Substitutions at an antibody interface with a LuxR-family regulator

The site on this LuxR-family transcriptional regulator posed a mixed chemical problem. Its largely helical surface placed tryptophan and aliphatic side chains beside arginines, a glutamate and several hydroxyl groups, so a binder had to cover nonpolar surface while offering partners to the polar groups it buried. Every structure and binding outcome described here was computed, and none was measured.

Target sequence: MRRGDHAARAHDRRTGAMSAVTSAVTPREREIIGWMAQGKTAAEIGTILGISPITVNTHISNAKAKLGVFKETALVAAALRNGIIR

Starting antibody Fv: VH: EVQLVESGGGLVQPGGSLRLSCAASGFTSNIDNMHWVRQAPGKGLEWVASISLFFGWTYYADSVKGRFTISADTSKNTAYLQMNSLRAEDTAVYYCARDDYRYNPPIGQTIAYWGQGTLVTVSS VL: DIQMTQSPSSLSASVGDRVTITCRASQSIDSALAWYQQKPGKAPKLLIYSASSLQSGVPSRFSGSRSGTDFTLTISSLQPEDFATYYCQQYYDTPYTFGQGTKVEIK

Co-folded model of the target and the binder:
């Protein structure tokens, strides 16, 4: 259970009339990130949710794209920072 | 033996409120979700709301969002559905339901247990 | 939202017939699909989970299959106690959704 090591990259953001990418994390993506924060692997999450690990990894990839991160640890840190999980 | 028992149904006028309760017993899983599913007379099943008992997160059908609130008291093994601003189309039998998550064999978070339902009638 | 289109809405068949009920998902749902049986005045009963896995205590004449977004419940030899309405339900993502139901009547 680890957060706080990832640098906050919040800056004064200047956005034009058409703003920065806004990502809507889905309820399923949020739940998967929640289980990741509990230390569960994709296989374990798949067992909990009744879906394949491949599908879990697809959800993780979609969530990473929505939050603009490339690593699972960064995904969890971004989700905590944005209040998507607690 | 697992059991779900609903209570709190009844007759209410449009615009009124009711609170449904679902007492759960015999469950040993720590990762179940609890659900409310309704069925209008002569109609099919409609999912209403769910709560993750582990995370406390709630989810609602669009038809009830803003009017209904699902909650749970884990110390009492009880889920609730607070129904406000009731409409005639909310008339239904309301079922409490719960996942049957098991490790062996794994079944996932699939709704497996149902109560017998409680009737809610919204009528003038 | 994921729509589940179930067909037929009703059917009549004789004891011993093979009965097939289908559901189509409006998008991929993996195998996160369940089948329920509901008899009049009773709560639904889980038959099939994960598209094709038989719930404990359910007779082996019930089976489920998946082809892409098409899901099928089959009763290989219909029995008199199988008079009921059948529902599919996806649990891939919220809002969870049910098919419209198929009423099976025994001739």
């Amino acid at each position: 259970m680890r957060r706080g090591d990832h640098a906050a990259r919040a800056h004064d953001r200047r956005t034009g009339a058409m703003s920065a990418v806004t990502s809507a994390v889905t309820p399923r993506e949020r739940e998967i990130i929640g289980w990741m924060a509990q230390g569960k692997t994709a296989a374990e999450i798949g067992t909990i949710l009744g879906i394949s690990p491949i599908t879990v990894n697809t959800h993780i990839s979609n969530a990473k794209a929505k939050l603009g991160v490339f690593k699972e640890t960064a995904l969890v840190a971004a989700a905590l920072r944005n209040g998507i999980i607690r | 033996e697992v059991q779900l028992v609903e209570s709190g149904g009844g007759l209410v006028q449009p615009g009124g409120s009711l609170r449904l309760s679902c007492a759960a017993s015999g469950f040993t899983s720590n990762i179940d979700n609890m659900h409310w599913v309704r069925q209008a007379p002569g109609k099919g099943l409609e999912w209403v709301a769910s709560i993750s008992l582990f995370f406390g997160w709630t989810y609602y059908a669009d038809s009830v969002k803003g009017r209904f609130t699902i909650s749970a008291d884990t110390s009492k093994n009880t889920a609730y559905l607070q129904m406000n601003s009731l409409r005639a189309e909310d008339t239904a039998v309301y079922y409490c339901a719960r996942d049957d998550y098991r490790y062996n064999p794994p079944i996932g978070q699939t709704i497996a247990y149902w109560g017998q339902g409680t009737l809610v009638t919204v009528s003038s | 939202d994921i729509q589940m289109t179930q067909s037929p809405s009703s059917l009549s068949a004789s004891v011993g017939d093979r009965v097939t009920i289908t559901c189509r998902a409006s998008q991929s749902i993996d195998s996160a699909l369940a089948w329920y049986q509901q008899k009049p005045g009773k709560a639904p009963k889980l038959l099939i989970y994960s598209a094709s896995s038989l719930q404990s205590g359910v007779p082996s004449r019930f089976s489920g299959s998946r082809s892409g977004t098409d899901f099928t419940l089959t009763i290989s030899s219909l029995q008199p106690e199988d008079f009921a309405t059948y529902y599919c339900q996806q649990y891939y993502d919220t809002p969870y959704t049910f098919g419209q139901g198929t009423k099976v009547e025994i001739k």

The prefixes H: and L: mark heavy- and light-chain residues, numbered sequentially along each chain, and target residues carry no prefix. Each design was compared with its parent, the best design up to that point.

In the starting model, the heavy-chain loops covered the region around Trp35 and Ile48. The light chain met Arg28, Thr55 and His59 through CDR-L3, and Ser52 and Thr55 through CDR-L1.

1. The first design put lysine in place of H:Pro106, a CDR-H3 residue that rested against Thr47. The variant was predicted to bind less avidly than the parent and was set aside. No reliable binding pose emerged, so the lysine's contacts were unknown. Proline restricts the backbone, and a flexible, charged replacement may have unsettled the loop.

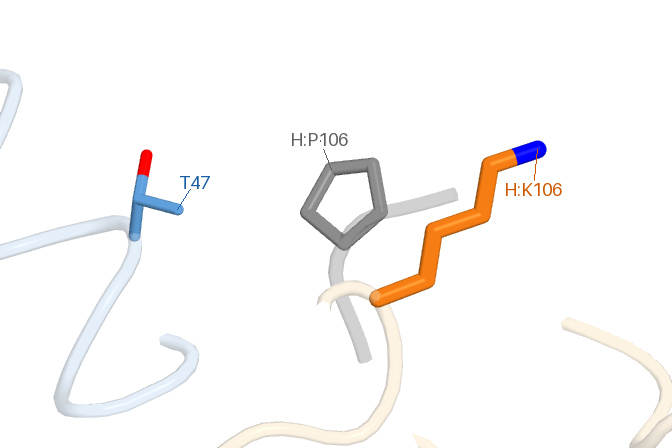
Lysine in place of H:Pro106 near Thr47, with the variant laid onto the parent's pose, the old side chain gray, the new one orange and the target blue. These views use one predicted model apiece and draw its polar contacts as dashes; only those that persist from model to model count as bonds in the text.

2. Leucine went in place of H:Phe55, whose ring extended from CDR-H2 onto Gly34 and Trp35. The computed call was weakened binding, and phenylalanine stayed. This variant could not be placed on the target with confidence. Glycine leaves room on a helix surface, which a broad, flat ring probably covered better than a branched side chain.

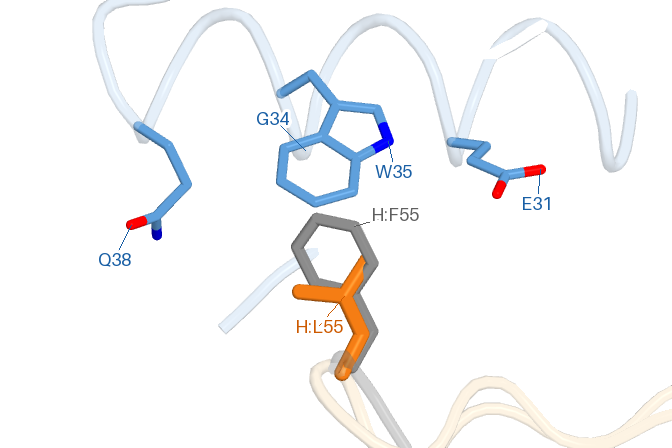
Leucine in place of H:Phe55, laid onto the parent's pose beside Glu31, Gly34, Trp35 and Gln38.

3. This design combined arginine in place of H:Asn33 in CDR-H1 with arginine in place of H:Ile107 in CDR-H3. The asparagine had grazed Glu31, and the isoleucine had no consistent target contact. Applied to this binder, the pair was predicted to benefit binding, and both were carried forward. H:Arg33 formed a salt bridge with Glu31, though close to the like charge of Arg28, while H:Arg107 only brushed Thr47. H:Trp57 gained contact with Glu31, and H:Gln109 lost its backbone hydrogen bond with Ile48. The salt bridge offered a plausible explanation, but the paired change could not establish which substitution mattered.

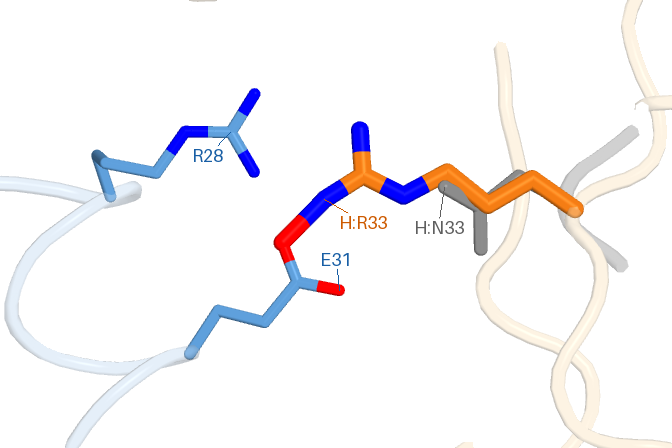
Arginine in place of H:Asn33, with Arg28 and Glu31.

4. Aspartate went in place of H:Phe55, the ring lying over Gly34 and Trp35. The result was a large loss of predicted affinity, and the parent stood. No dependable pose was obtained. Like leucine, aspartate removed the aromatic surface, and it also brought a charge that would probably be costly to bury against this nonpolar patch.

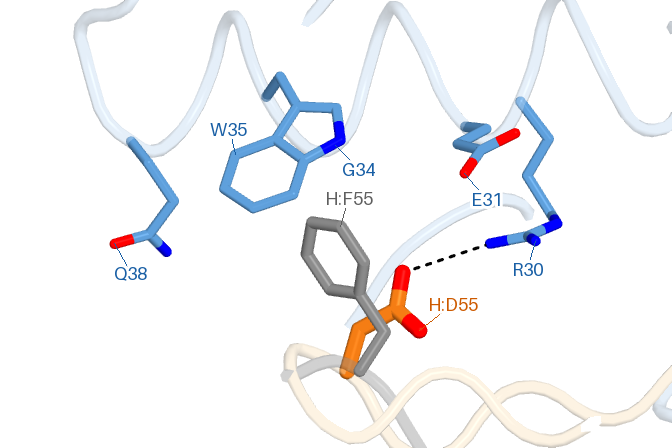
Aspartate in place of H:Phe55, with Arg30, Glu31, Gly34, Trp35 and Gln38.

5. In CDR-L1, aspartate went in place of L:Ser31, which had no lasting contact with the target. The substitution made for a better binder in the prediction, and this design became the parent. L:Asp31 hydrogen-bonded to Ser52 and Thr55. Elsewhere, H:Arg33 settled against Leu49 and H:Pro106 eased off Thr47. A carboxylate reaches farther than a serine hydroxyl and accepts hydrogen bonds well, which likely suited these hydroxyl-bearing target residues.

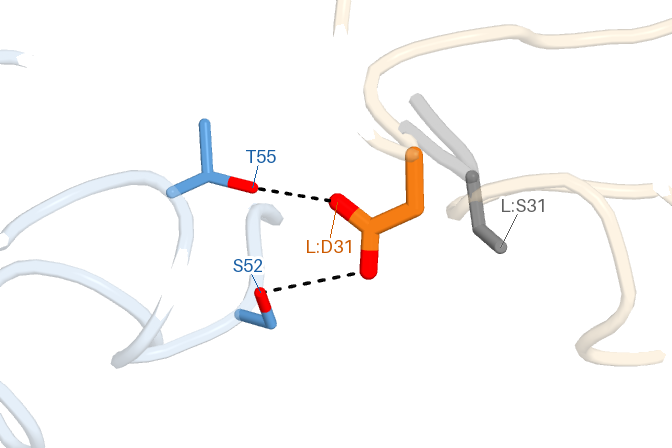
Aspartate in place of L:Ser31, with Ser52 and Thr55.

6. Arginine went in place of H:Pro105, a CDR-H3 residue without a regular partner on the target. The computed verdict was strongly destabilizing for binding, so proline remained. The arginine merely skimmed Thr47, and the contacts did not explain so large a loss. The proline may have helped set the loop's shape.

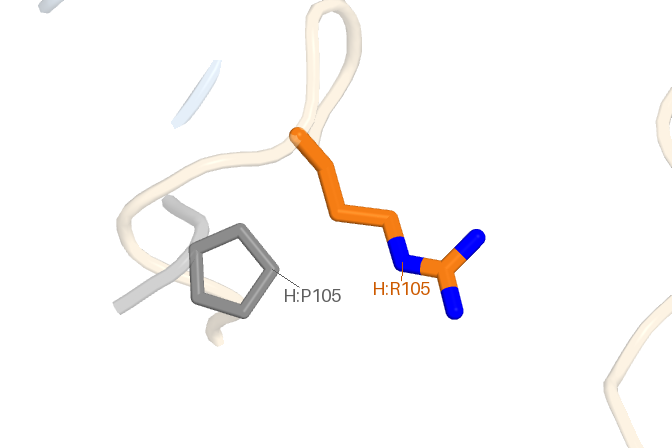
Arginine in place of H:Pro105, with the parent laid onto the new pose and no target residue near enough to draw.

7. Glutamate went in place of L:Tyr92 in CDR-L3. The tyrosine lay against Thr55 and His59, and its backbone hydrogen-bonded to Arg28 and His59. The variant was expected to bind less avidly than the parent and was dropped. Glutamate made a hydrogen bond to His59 but lacked the packing and the bond to Arg28. Hydrogen bonds from L:Asp30 to Thr58 and from L:Asp93 to Thr26 also disappeared, as did the contact of H:Arg33 with Leu49. The ring probably helped seat the surrounding interface.

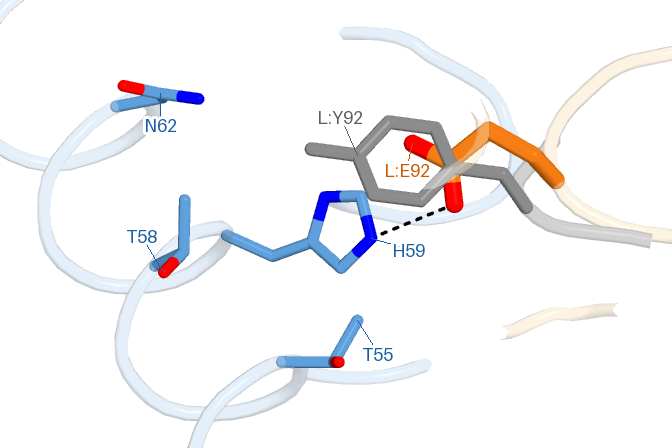
Glutamate in place of L:Tyr92, with Thr55, Thr58, His59 and Asn62.

8. Asparagine went in place of H:Ser52, a CDR-H2 residue in marginal contact with Glu31. The prediction called binding weakened, and serine was kept. The asparagine formed a hydrogen bond to Glu31, but L:Asp31 lost its bonds to the target's Ser52 and Thr55. The larger side chain may have shifted the antibody, gaining a local bond at the expense of more useful ones across the interface.

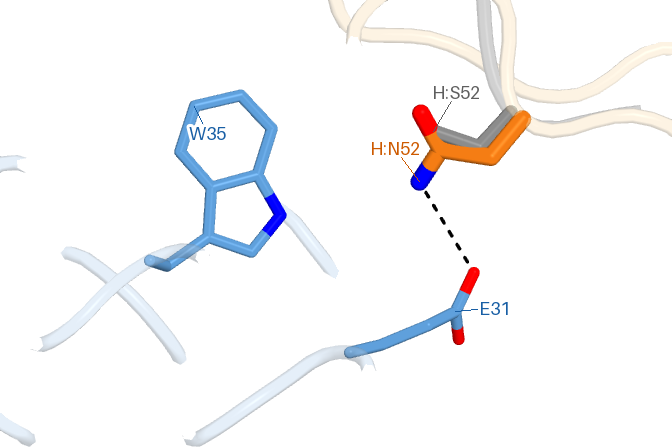
Asparagine in place of H:Ser52, with Glu31 and Trp35.

9. This design put leucine in place of L:Tyr91 and tryptophan in place of L:Tyr96, both in CDR-L3. L:Tyr91 had lain against Gly50 and Ile51, hydrogen-bonded to the Gly50 backbone and bound Arg28 through its own backbone. L:Tyr96 had also hydrogen-bonded to Arg28. Together the substitutions were predicted to be detrimental, and neither was retained. Leucine kept only the backbone bond, while tryptophan leaned on Arg28 without a hydrogen bond. The packing of L:Asp93 moved from Arg28 to Thr26, L:Thr94 met Pro27, and H:Arg33 bonded to the Leu49 backbone. These additions apparently did not make up for the tyrosines' contacts, although the two effects could not be separated.

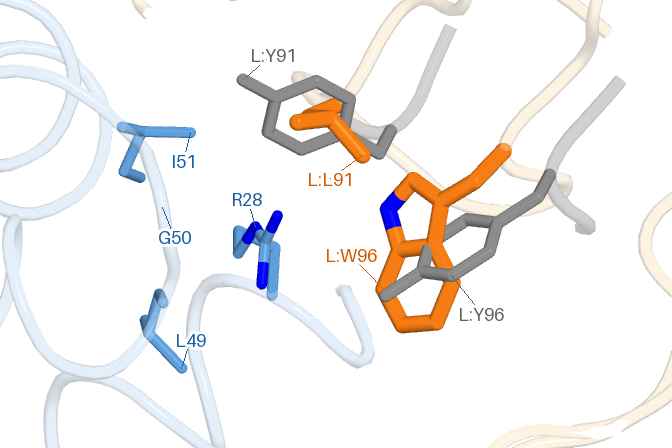
Leucine in place of L:Tyr91 and tryptophan in place of L:Tyr96, with Arg28, Leu49, Gly50 and Ile51.

10. Serine went in place of H:Gln109 in CDR-H3. The glutamine had touched Ile48 and Leu49 at the start but had no persistent contact in the parent. Predicted affinity showed a large gain, and the substitution was carried forward. Serine made only glancing contact with Leu49 and Gly50, too little to explain the result. Removing a long polar side chain that lacked a partner may have eased the fit.

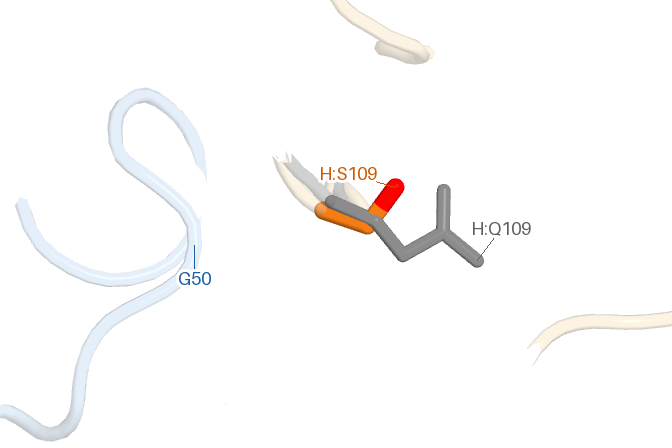
Serine in place of H:Gln109, with Gly50.

11. Tyrosine in place of H:Phe54 in CDR-H2 was paired with proline in place of H:Asn104 in CDR-H3. The phenylalanine had pressed against Trp35 and Gln38, while the asparagine had no stable target contact. In the model, the pair made for a much worse binder, and it was discarded. Tyrosine preserved the packing and added a hydrogen bond to Gln38, and proline found no steady partner. The contacts thus left the loss unexplained; backbone strain and the cost of burying a hydroxyl were both possible.

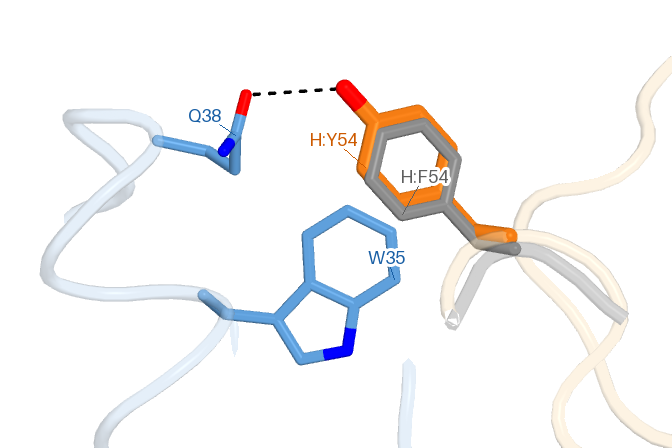
Tyrosine in place of H:Phe54, with Trp35 and Gln38.

12. Asparagine, the original residue, went in place of H:Arg33, which sat near Arg28, formed a salt bridge with Glu31 and hydrogen-bonded to the Ile48 backbone. The computed verdict was roughly neutral for binding, and the parent kept its arginine. Asparagine made a hydrogen bond to Glu31. Relief from repulsion by Arg28 may have offset the lost interactions. The salt bridge appeared dispensable in this parent, a reason for caution in crediting it with the gain in design 3.

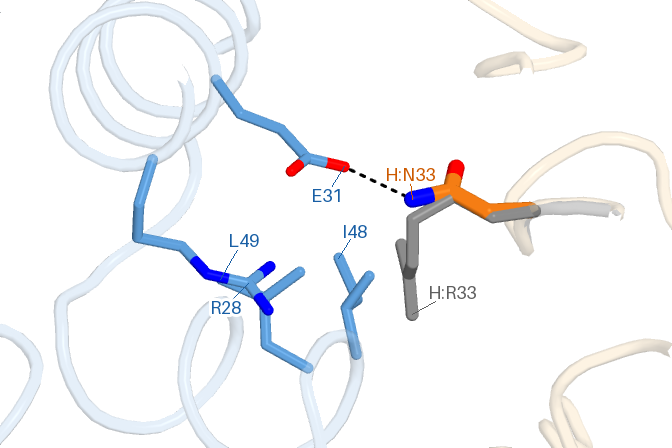
Asparagine in place of H:Arg33, with Arg28, Glu31, Ile48 and Leu49.

13. Lysine in place of H:Pro106 was tried in the current parent, where the proline only lightly touched Thr47. The variant was predicted to bind far less avidly and was not kept. Lysine made no sustained contact with the target. Since there had been little contact to lose, this result and that of design 1 suggested a role for proline in shaping CDR-H3, though the added positive charge could also have mattered.

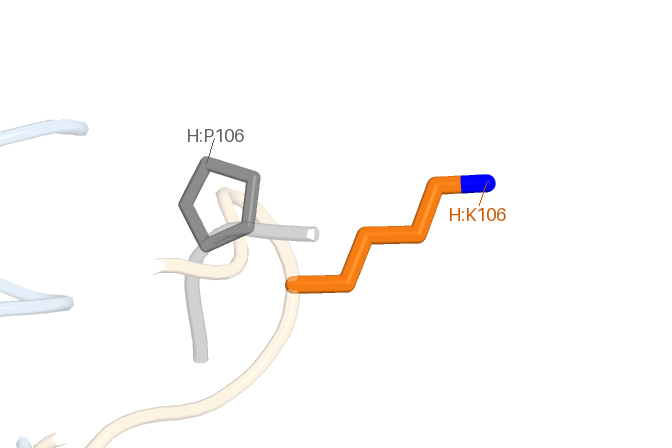
Lysine in place of H:Pro106, with the parent laid onto the new pose and no target residue near enough to draw.

14. Proline alone went in place of H:Asn104, which had no steady partner on the target. The computed call was weakened binding, and asparagine stayed. Proline likewise made no regular contact, so the cause may have been its constraint on the backbone. The loss was smaller than in design 11, which had the same parent, suggesting that tyrosine in place of H:Phe54 had added to the cost there.

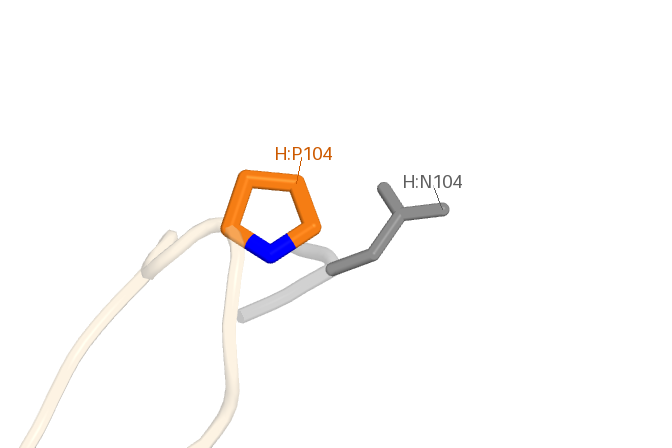
Proline in place of H:Asn104, with no target residue near enough to draw.

15. Glutamine went in place of L:Tyr92, which covered Thr55 and His59 and bonded through its backbone to Arg28 and His59. Applied to this parent, the substitution was predicted to be detrimental, and tyrosine remained. Glutamine touched and hydrogen-bonded to His59 but gave up Thr55 and Arg28. L:Asp30 lost its bond to Thr58, and L:Asp93 lost its hold on Arg28. Because a neutral amide and the glutamate of design 7 both fell short, the missing ring was a likelier cause than charge alone.

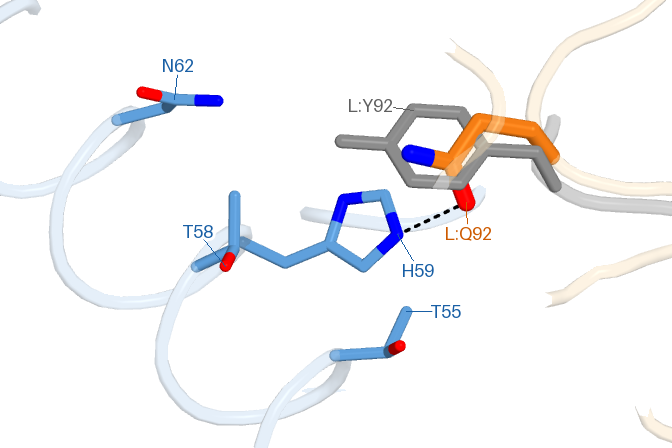
Glutamine in place of L:Tyr92, with Thr55, Thr58, His59 and Asn62.

The best overall was design 10, which carried H:Arg33, H:Arg107, H:Ser109 and L:Asp31. It was predicted to bind far better than the starting antibody, and its interface was modelled with confidence.

Final sequence: VH: EVQLVESGGGLVQPGGSLRLSCAASGFTSNIDRMHWVRQAPGKGLEWVASISLFFGWTYYADSVKGRFTISADTSKNTAYLQMNSLRAEDTAVYYCARDDYRYNPPRGSTIAYWGQGTLVTVSS VL: DIQMTQSPSSLSASVGDRVTITCRASQSIDDALAWYQQKPGKAPKLLIYSASSLQSGVPSRFSGSRSGTDFTLTISSLQPEDFATYYCQQYYDTPYTFGQGTKVEIK

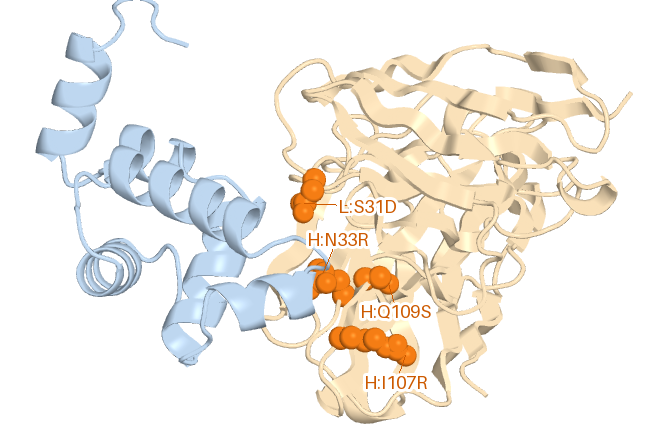
The whole final complex, with the target pale blue, the binder pale orange and the side chains that differ from the start as orange spheres.

The predictions favored nonpolar cover around Gly34, Trp35 and Ile48, supplied by H:Phe54, H:Phe55, H:Ile31 and H:Tyr101, with H:Trp57 and H:Tyr59 extending it toward Arg30 and Pro27. Of these, only H:Phe55 was varied alone, and its ring was preferred to leucine or aspartate. On the light chain, they favored L:Tyr92 against Thr55 and His59, the pair L:Tyr91 and L:Tyr96 around Arg28, and a hydrogen-bond acceptor, L:Asp31, facing Ser52 and Thr55. Either arginine or asparagine at H:33 served as a partner for Glu31.

Small serines were preferred at H:52 and H:109, as was the original CDR-H3 stretch of H:Asn104, H:Pro105 and H:Pro106, despite its scant contact. The predictions argued against trading interface rings for flexible polar chains, replacing those prolines with basic residues, adding a proline beside them, or accepting a new hydrogen bond without checking what the rest of the interface gave up.